Student: The target is a bacterial PIN domain-containing protein: MNGIADTGFLVAFAARRDRFFPWAHALAERVEEPLLTCEPVLAEAAFHLRNSALVLRMLETGLVRVAFAIESHQSRLTALAKRYADQAPDLADLCLIRLSELHPKLPVITVDGDFRVYRRNGREAIPVIMPPGR

The starting nanobody, numbered sequentially, is: QVQLQESGGGSVQAGGSLRLSCVASGSILSILFMDWYRQAPGKQRELVAGIWDSGRTVYGDFVKGRFTISRDNAKNTVYLQMDSLKPEDTAVYYCAALVLESENIFKLYWGHGTQVTVSS

Predicted complex (target, then binder):
Amino acid sequence: MNGIADTGFLVAFAARRDRFFPWAHALAERVEEPLLTCEPVLAEAAFHLRNSALVLRMLETGLVRVAFAIESHQSRLTALAKRYADQAPDLADLCLIRLSELHPKLPVITVDGDFRVYRRNGREAIPVIMPPGR
Amino acid sequence: QVQLQESGGGSVQAGGSLRLSCVASGSILSILFMDWYRQAPGKQRELVAGIWDSGRTVYGDFVKGRFTISRDNAKNTVYLQMDSLKPEDTAVYYCAALVLESENIFKLYWGHGTQVTVSS
Repeated sequence: MNGIADTGFLVAFAARRDRFFPWAHALAERVEEPLLTCEPVLAEAAFHLRNSALVLRMLETGLVRVAFAIESHQSRLTALAKRYADQAPDLADLCLIRLSELHPKLPVITVDGDFRVYRRNGREAIPVIMPPGR
Repeated sequence: QVQLQESGGGSVQAGGSLRLSCVASGSILSILFMDWYRQAPGKQRELVAGIWDSGRTVYGDFVKGRFTISRDNAKNTVYLQMDSLKPEDTAVYYCAALVLESENIFKLYWGHGTQVTVSS
């Protein structure tokens, strides 16, 4: 399969003691190409892990690839921020919604249940992969 | 909620065979792939075999043609036929499935594991 990586997936993949570590590694075994992501997600992951080198190694080993340029999507991101103001999405969330619009067959791989409320292209549900119990 | 239940584990002599089964039950719209993993004491969990809903398969390098994965989509069941078993195949074998639970939500579920013991 292929997919779009959220912060929680990257943190779970890198942190052996994370409760979702087995979930993240099982998904990584089934991924056939680098997961698509954005720089805000990488920055969040580096912050949570307190280790920028781990995140840079994810790029180097091909776990993830940056496939998004915010400046190329500024008006759409602004519209999404306005539409979802009540959910208080961070910049990474907005970028991932837009990535899902650009890659409609790819699920967003996330630990965050709040991602289920977002829609793309107006009212289309975003495919997501989550841990059980979320 | 989805549950995965493995069966078919046990003890066998080297060179023998076992057939593992895993049944997925609960709130299931479809299952994209079903996999077998194994974990021996002190080792990391490793993929043994996986099968897509299309029937496309993948095997870990250590399998070397000795194991065959299959699935019955109507029964939400995956099988692992294990032949020419070696002592190094001794591990807990886990079923995993990526399940579409609702229109847009996939979840990866794990079974509880079944012990396979291969004595020399």

Tutor: All structures and mutation effects here are computed predictions rather than measurements.

Student: Binder Ile105, in CDR3, rests against target Arg116 and Val128. Does Ile105Asp improve affinity?

Tutor: No, predicted affinity drops sharply, and the mutant has no reliable placement on the target. Burying a carboxylate beside Val128 may cost more than any attraction to Arg116 repays. The starting design remains our template.

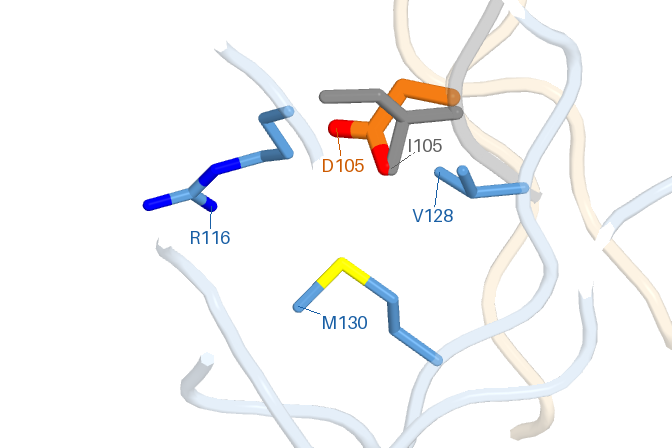
Ile105Asp laid onto the earlier pose, with the old side chain gray, the new one orange, and target Arg116, Val128 and Met130 blue. In every panel, a dashed line is a polar contact in that particular model; the text goes by what most predictions agree on, which may be fewer bonds.

Student: Is Ile105Val, at the same spot, better, worse or the same as the template?

Tutor: About the same in predicted binding, so isoleucine stays. Valine keeps target Val128 but loses Arg116, suggesting that contact is dispensable.

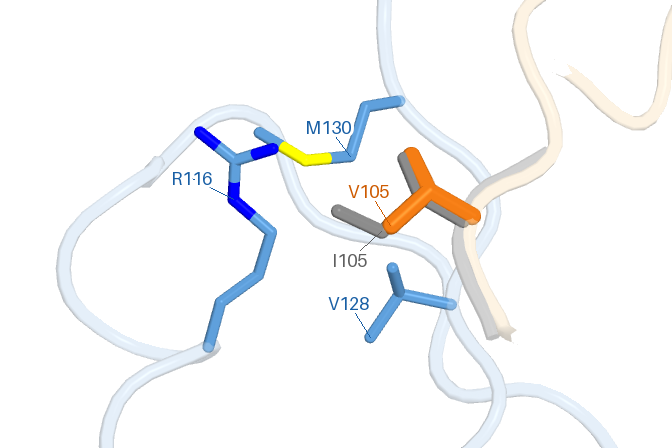
Ile105Val with target Arg116, Val128 and Met130.

Student: CDR3's Lys107 touches target Met130, Pro131 and Pro132, near the similarly charged Arg116. Does Lys107Val bind less well?

Tutor: No, it is predicted to bind better and becomes the template. Valine keeps both prolines, and binder Trp110 gains target Pro22. Valine may suit this extended stretch of backbone, though the contacts don't establish the cause.

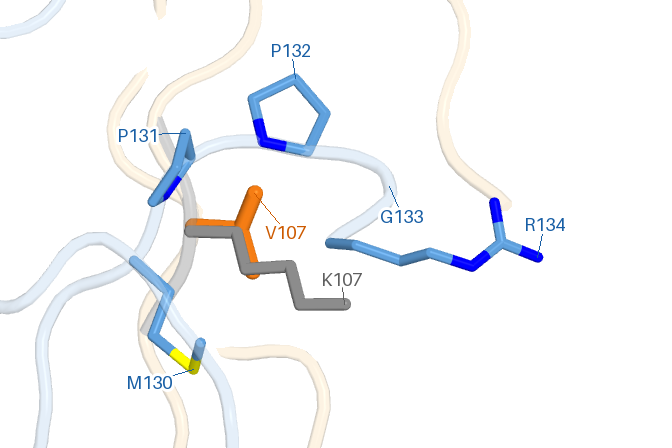
Lys107Val with target Met130 through Arg134.

Student: Next door, Leu108 nestles against target Trp23, Ala26 and Leu27, its backbone hydrogen-bonded to that of Met130. Does Leu108Val reduce binding?

Tutor: Yes, predicted binding falls steeply, and no trustworthy pose emerges. Valine is probably too short to fill that hydrophobic patch. Leucine stays.

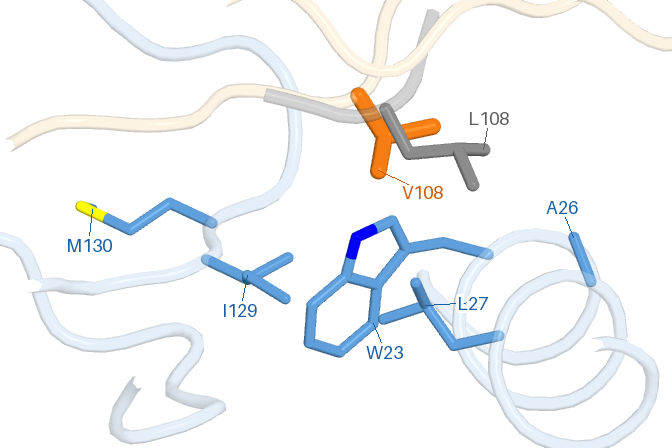
Leu108Val with target Trp23, Ala26, Leu27, Ile129 and Met130.

Student: The template's Val107 touches target Pro131 and Pro132. Would Val107Arg strengthen the grip?

Tutor: No, modelled binding stays roughly level, so valine remains. Arginine contacts target Met130 and Pro131 and hydrogen-bonds to the backbones of Pro131 and Arg134. Those bonds may offset its closeness to target Arg116, so positive charge can be tolerated here.

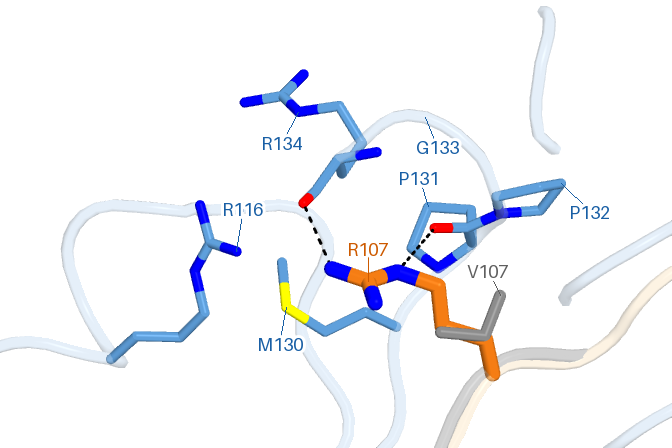
Val107Arg with target Arg116 and Met130 through Arg134.

Student: Phe33, in CDR1, lies against target Met1 and Arg30. What would you expect from Phe33Tyr?

Tutor: Expect much weaker binding, so phenylalanine stays. Tyrosine makes no lasting target contact. Binder Tyr37 loses target Ala26, binder Leu108 loses target Trp23, and both now touch Arg30. The added hydroxyl may fit poorly, disturbing the packing along this target helix.

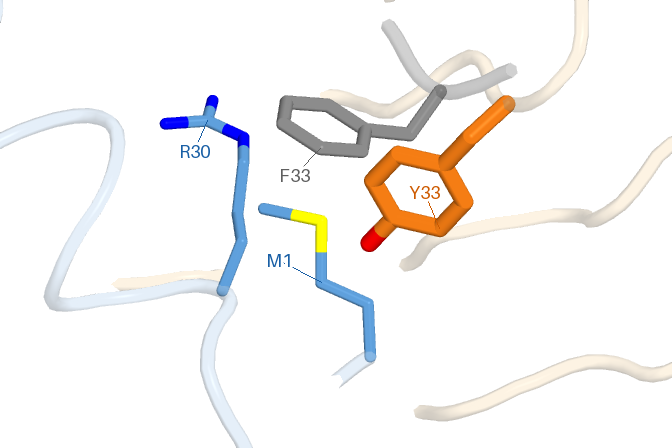
Phe33Tyr with target Met1 and Arg30.

Student: Arg56, in CDR2, forms a salt bridge with target Glu32. Can you tell me whether Arg56Tyr improves affinity?

Tutor: It doesn't: computed affinity drops greatly, and arginine stays. Tyrosine finds no stable partner, while binder Tyr37 and Trp110 lose target Glu29 and Pro22, respectively. A neutral ring probably cannot replace the charge pairing.

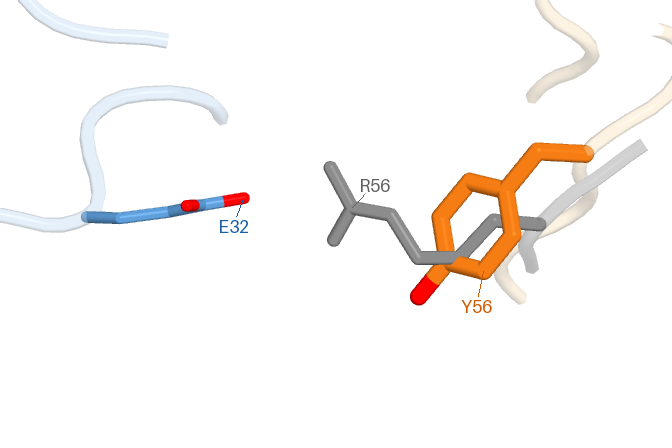
Arg56Tyr with target Glu32.

Student: CDR2's Val58 only grazes target Arg30. Is Val58Leu better, worse or the same?

Tutor: Better, by prediction, and it becomes the template. Leucine settles against Arg30, probably because its extra length reaches the arginine's hydrocarbon stem.

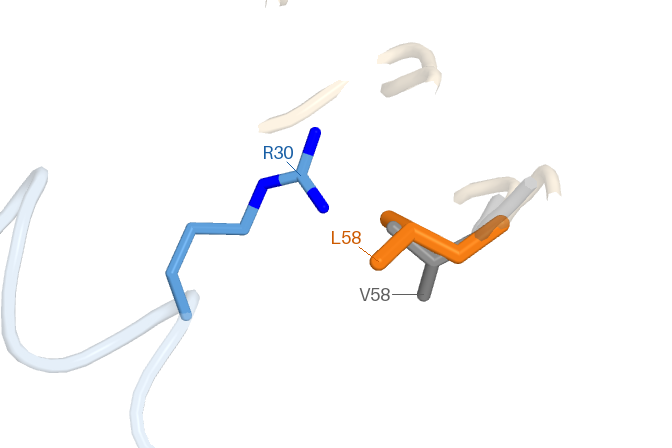
Val58Leu with target Arg30.

Student: Trp52, also in CDR2, leans on target Met1. Does the Trp52Asp mutant bind less well than the template?

Tutor: No, it is predicted to bind better, and the mutation is carried forward. Aspartate just brushes target Arg30, and binder Phe33 loses Met1. Binder Asn104 gains target Pro127 but loses a hydrogen bond to the Ile126 backbone. Shedding bulk or placing negative charge near Arg30 might help, but the contacts don't clearly explain the gain.

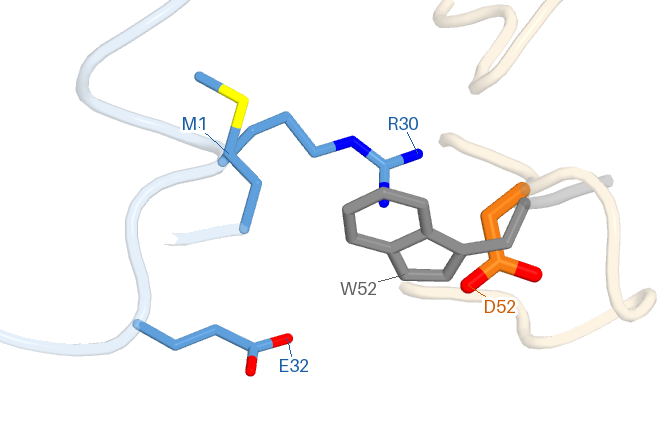
Trp52Asp with target Met1, Arg30 and Glu32.

Student: Gly50, in CDR2, hardly reaches target Arg30. Does Gly50Ser reduce binding?

Tutor: Yes, it greatly reduces predicted binding, so glycine stays. Serine hydrogen-bonds to Arg30, but binder Tyr37 loses target Glu29 and binder Leu108 loses target Ala26. Even a small side chain may crowd this spot, costing more than the new bond provides.

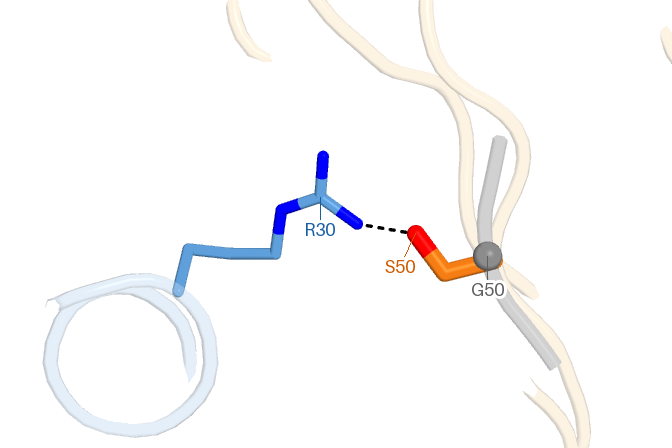
Gly50Ser with target Arg30.

Student: CDR3's Phe106 touches target Val128 and Ile129 and pairs backbone to backbone with Val128 and Met130. Would Phe106Tyr strengthen the grip?

Tutor: No, computed binding stays about where it was, and the template is unchanged. Tyrosine makes the same contacts, so its hydroxyl seems to add little.

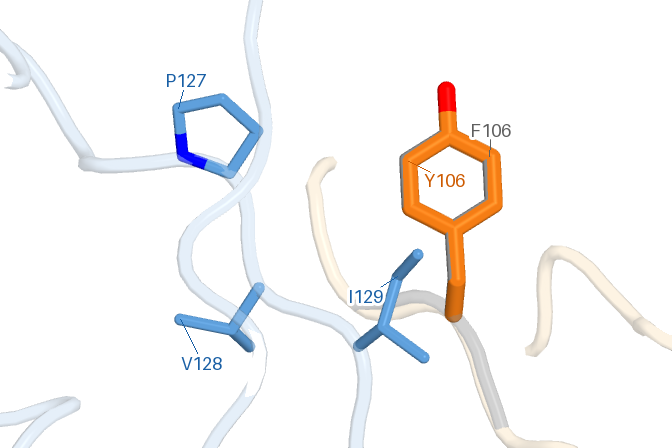
Phe106Tyr with target Pro127, Val128 and Ile129.

Student: Binder Ile105 still sits against target Arg116 and Val128. What would you expect from Ile105Gln?

Tutor: Expect roughly unchanged binding, with isoleucine retained. Glutamine keeps Arg116 and lets go of Val128. A neutral polar side chain appears acceptable where aspartate is not.

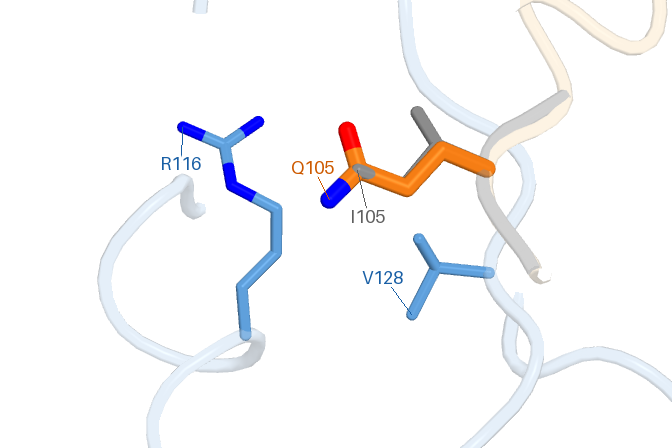
Ile105Gln with target Arg116 and Val128.

Student: Binder Leu108 still covers target Trp23, Ala26 and Leu27. Does Leu108Trp improve affinity?

Tutor: No, predicted affinity drops, so leucine stays. The binder shifts, and tryptophan lies against target Pro131 and Pro132 instead, hydrogen-bonding to the Met130 backbone. Binder Tyr37 loses target Ala26 and Glu29, and binder Asn104 loses its backbone bond to target Val128. With valine apparently too small and tryptophan too large, this patch seems to select for size.

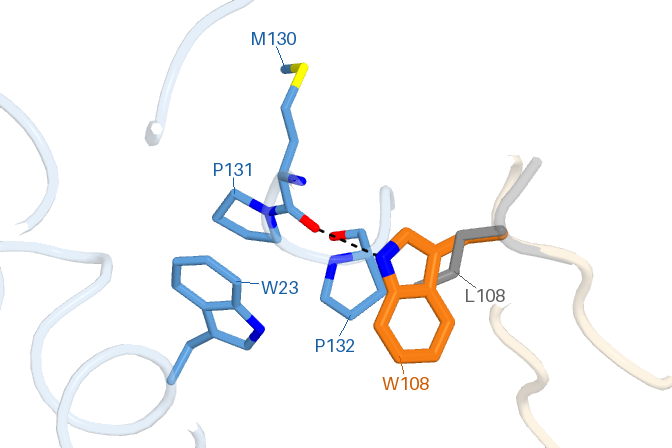
Leu108Trp with target Trp23, Met130, Pro131 and Pro132, the old binder laid onto the new pose.

Student: Returning to binder Ile105, beside target Arg116 and Val128, how does Ile105Tyr compare with the template?

Tutor: Modelled binding is about the same, so it isn't adopted. Tyrosine keeps both contacts and adds target Met130. There seems to be room for a ring, but little reward.

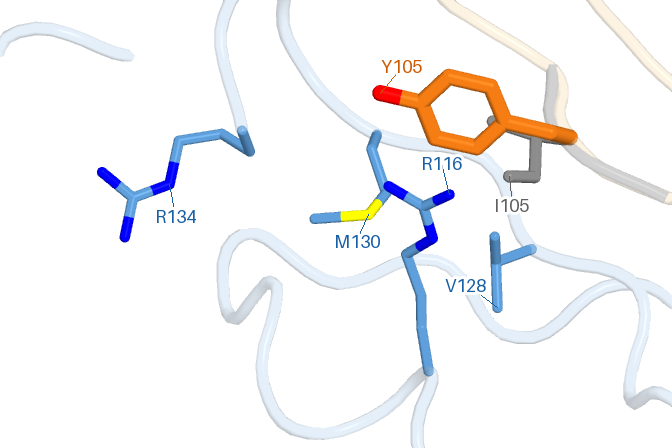
Ile105Tyr with target Arg116, Val128, Met130 and Arg134.

Student: In the current template, Leu58 only skims target Arg30. Does Leu58Ile bind less well?

Tutor: No, it is predicted to bind about as well, and leucine remains. Isoleucine rests against Arg30, suggesting that either of these equally sized hydrophobic residues serves.

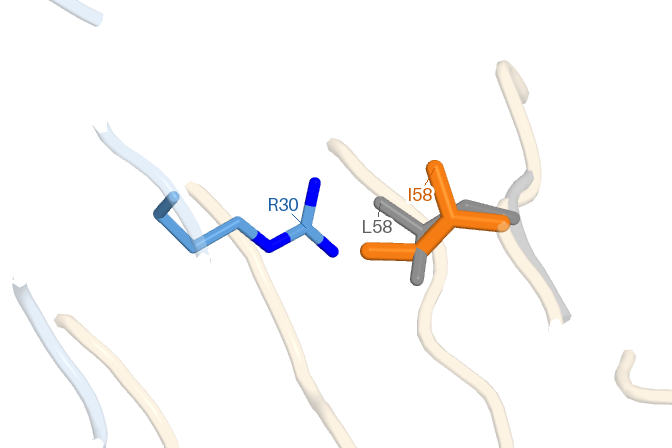
Leu58Ile with target Arg30.

Student: CDR3's Asn104 touches target Ala125 and Pro127 and shares a backbone hydrogen bond with Val128. Does Asn104Asp reduce binding?

Tutor: No, predicted binding holds, and the template keeps asparagine. Aspartate preserves all those contacts, probably because it has a similar shape and the hydrogen bond needs only the backbone.

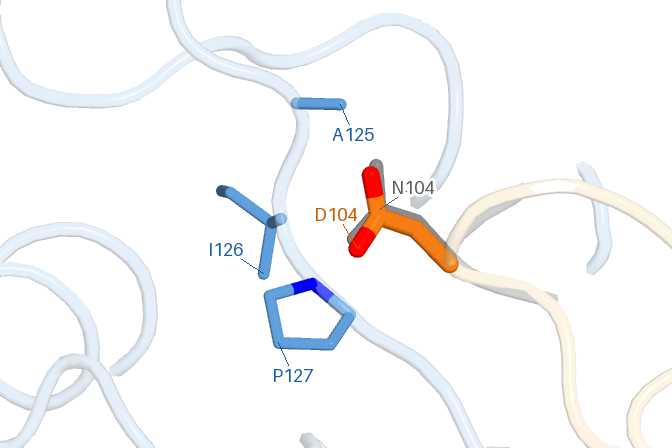
Asn104Asp with target Ala125, Ile126 and Pro127.

Student: Which design comes out best overall?

Tutor: The one carrying Trp52Asp, Val58Leu and Lys107Val. It is predicted to bind far better than the starting design, with a confidently modelled interface.

Its sequence is: QVQLQESGGGSVQAGGSLRLSCVASGSILSILFMDWYRQAPGKQRELVAGIDDSGRTLYGDFVKGRFTISRDNAKNTVYLQMDSLKPEDTAVYYCAALVLESENIFVLYWGHGTQVTVSS

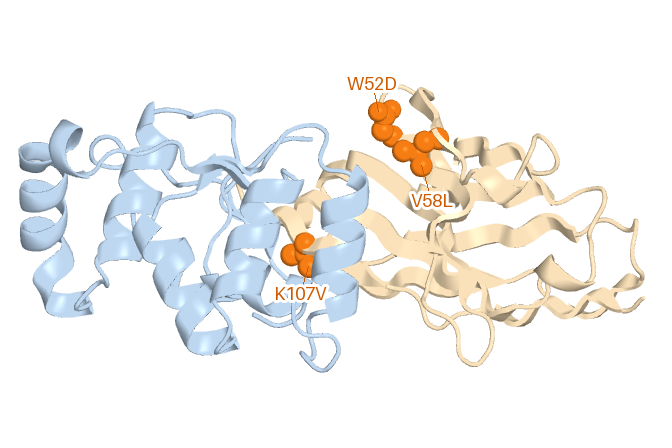
The final complex, with the target pale blue, the binder pale orange and the side chains that differ from the start as orange spheres.

Student: What does this target want from a binder?

Tutor: The predictions favor a CDR3 whose backbone, at positions 104, 106 and 108, pairs with the target strand at Val128 and Met130. Leucine suits binder position 108, where it reaches target Trp23, Ala26 and Leu27. Its neighbours are more forgiving: asparagine or aspartate at 104, various uncharged residues at 105, phenylalanine or tyrosine at 106, and valine or arginine at 107.

Around target Arg30, they favor a binder with phenylalanine at 33, glycine at 50, aspartate over tryptophan at 52, and leucine or isoleucine at 58. Binder Asp35 forms a salt bridge with Arg30, and framework Tyr37 and Trp110 lie along the same target helix, though no mutant tests these residues.

They disfavor aspartate at binder position 105, valine or tryptophan at 108, tyrosine in place of Arg56, and even the small additions of Phe33Tyr and Gly50Ser. An extra contact seems worth little if it disturbs the packing around it.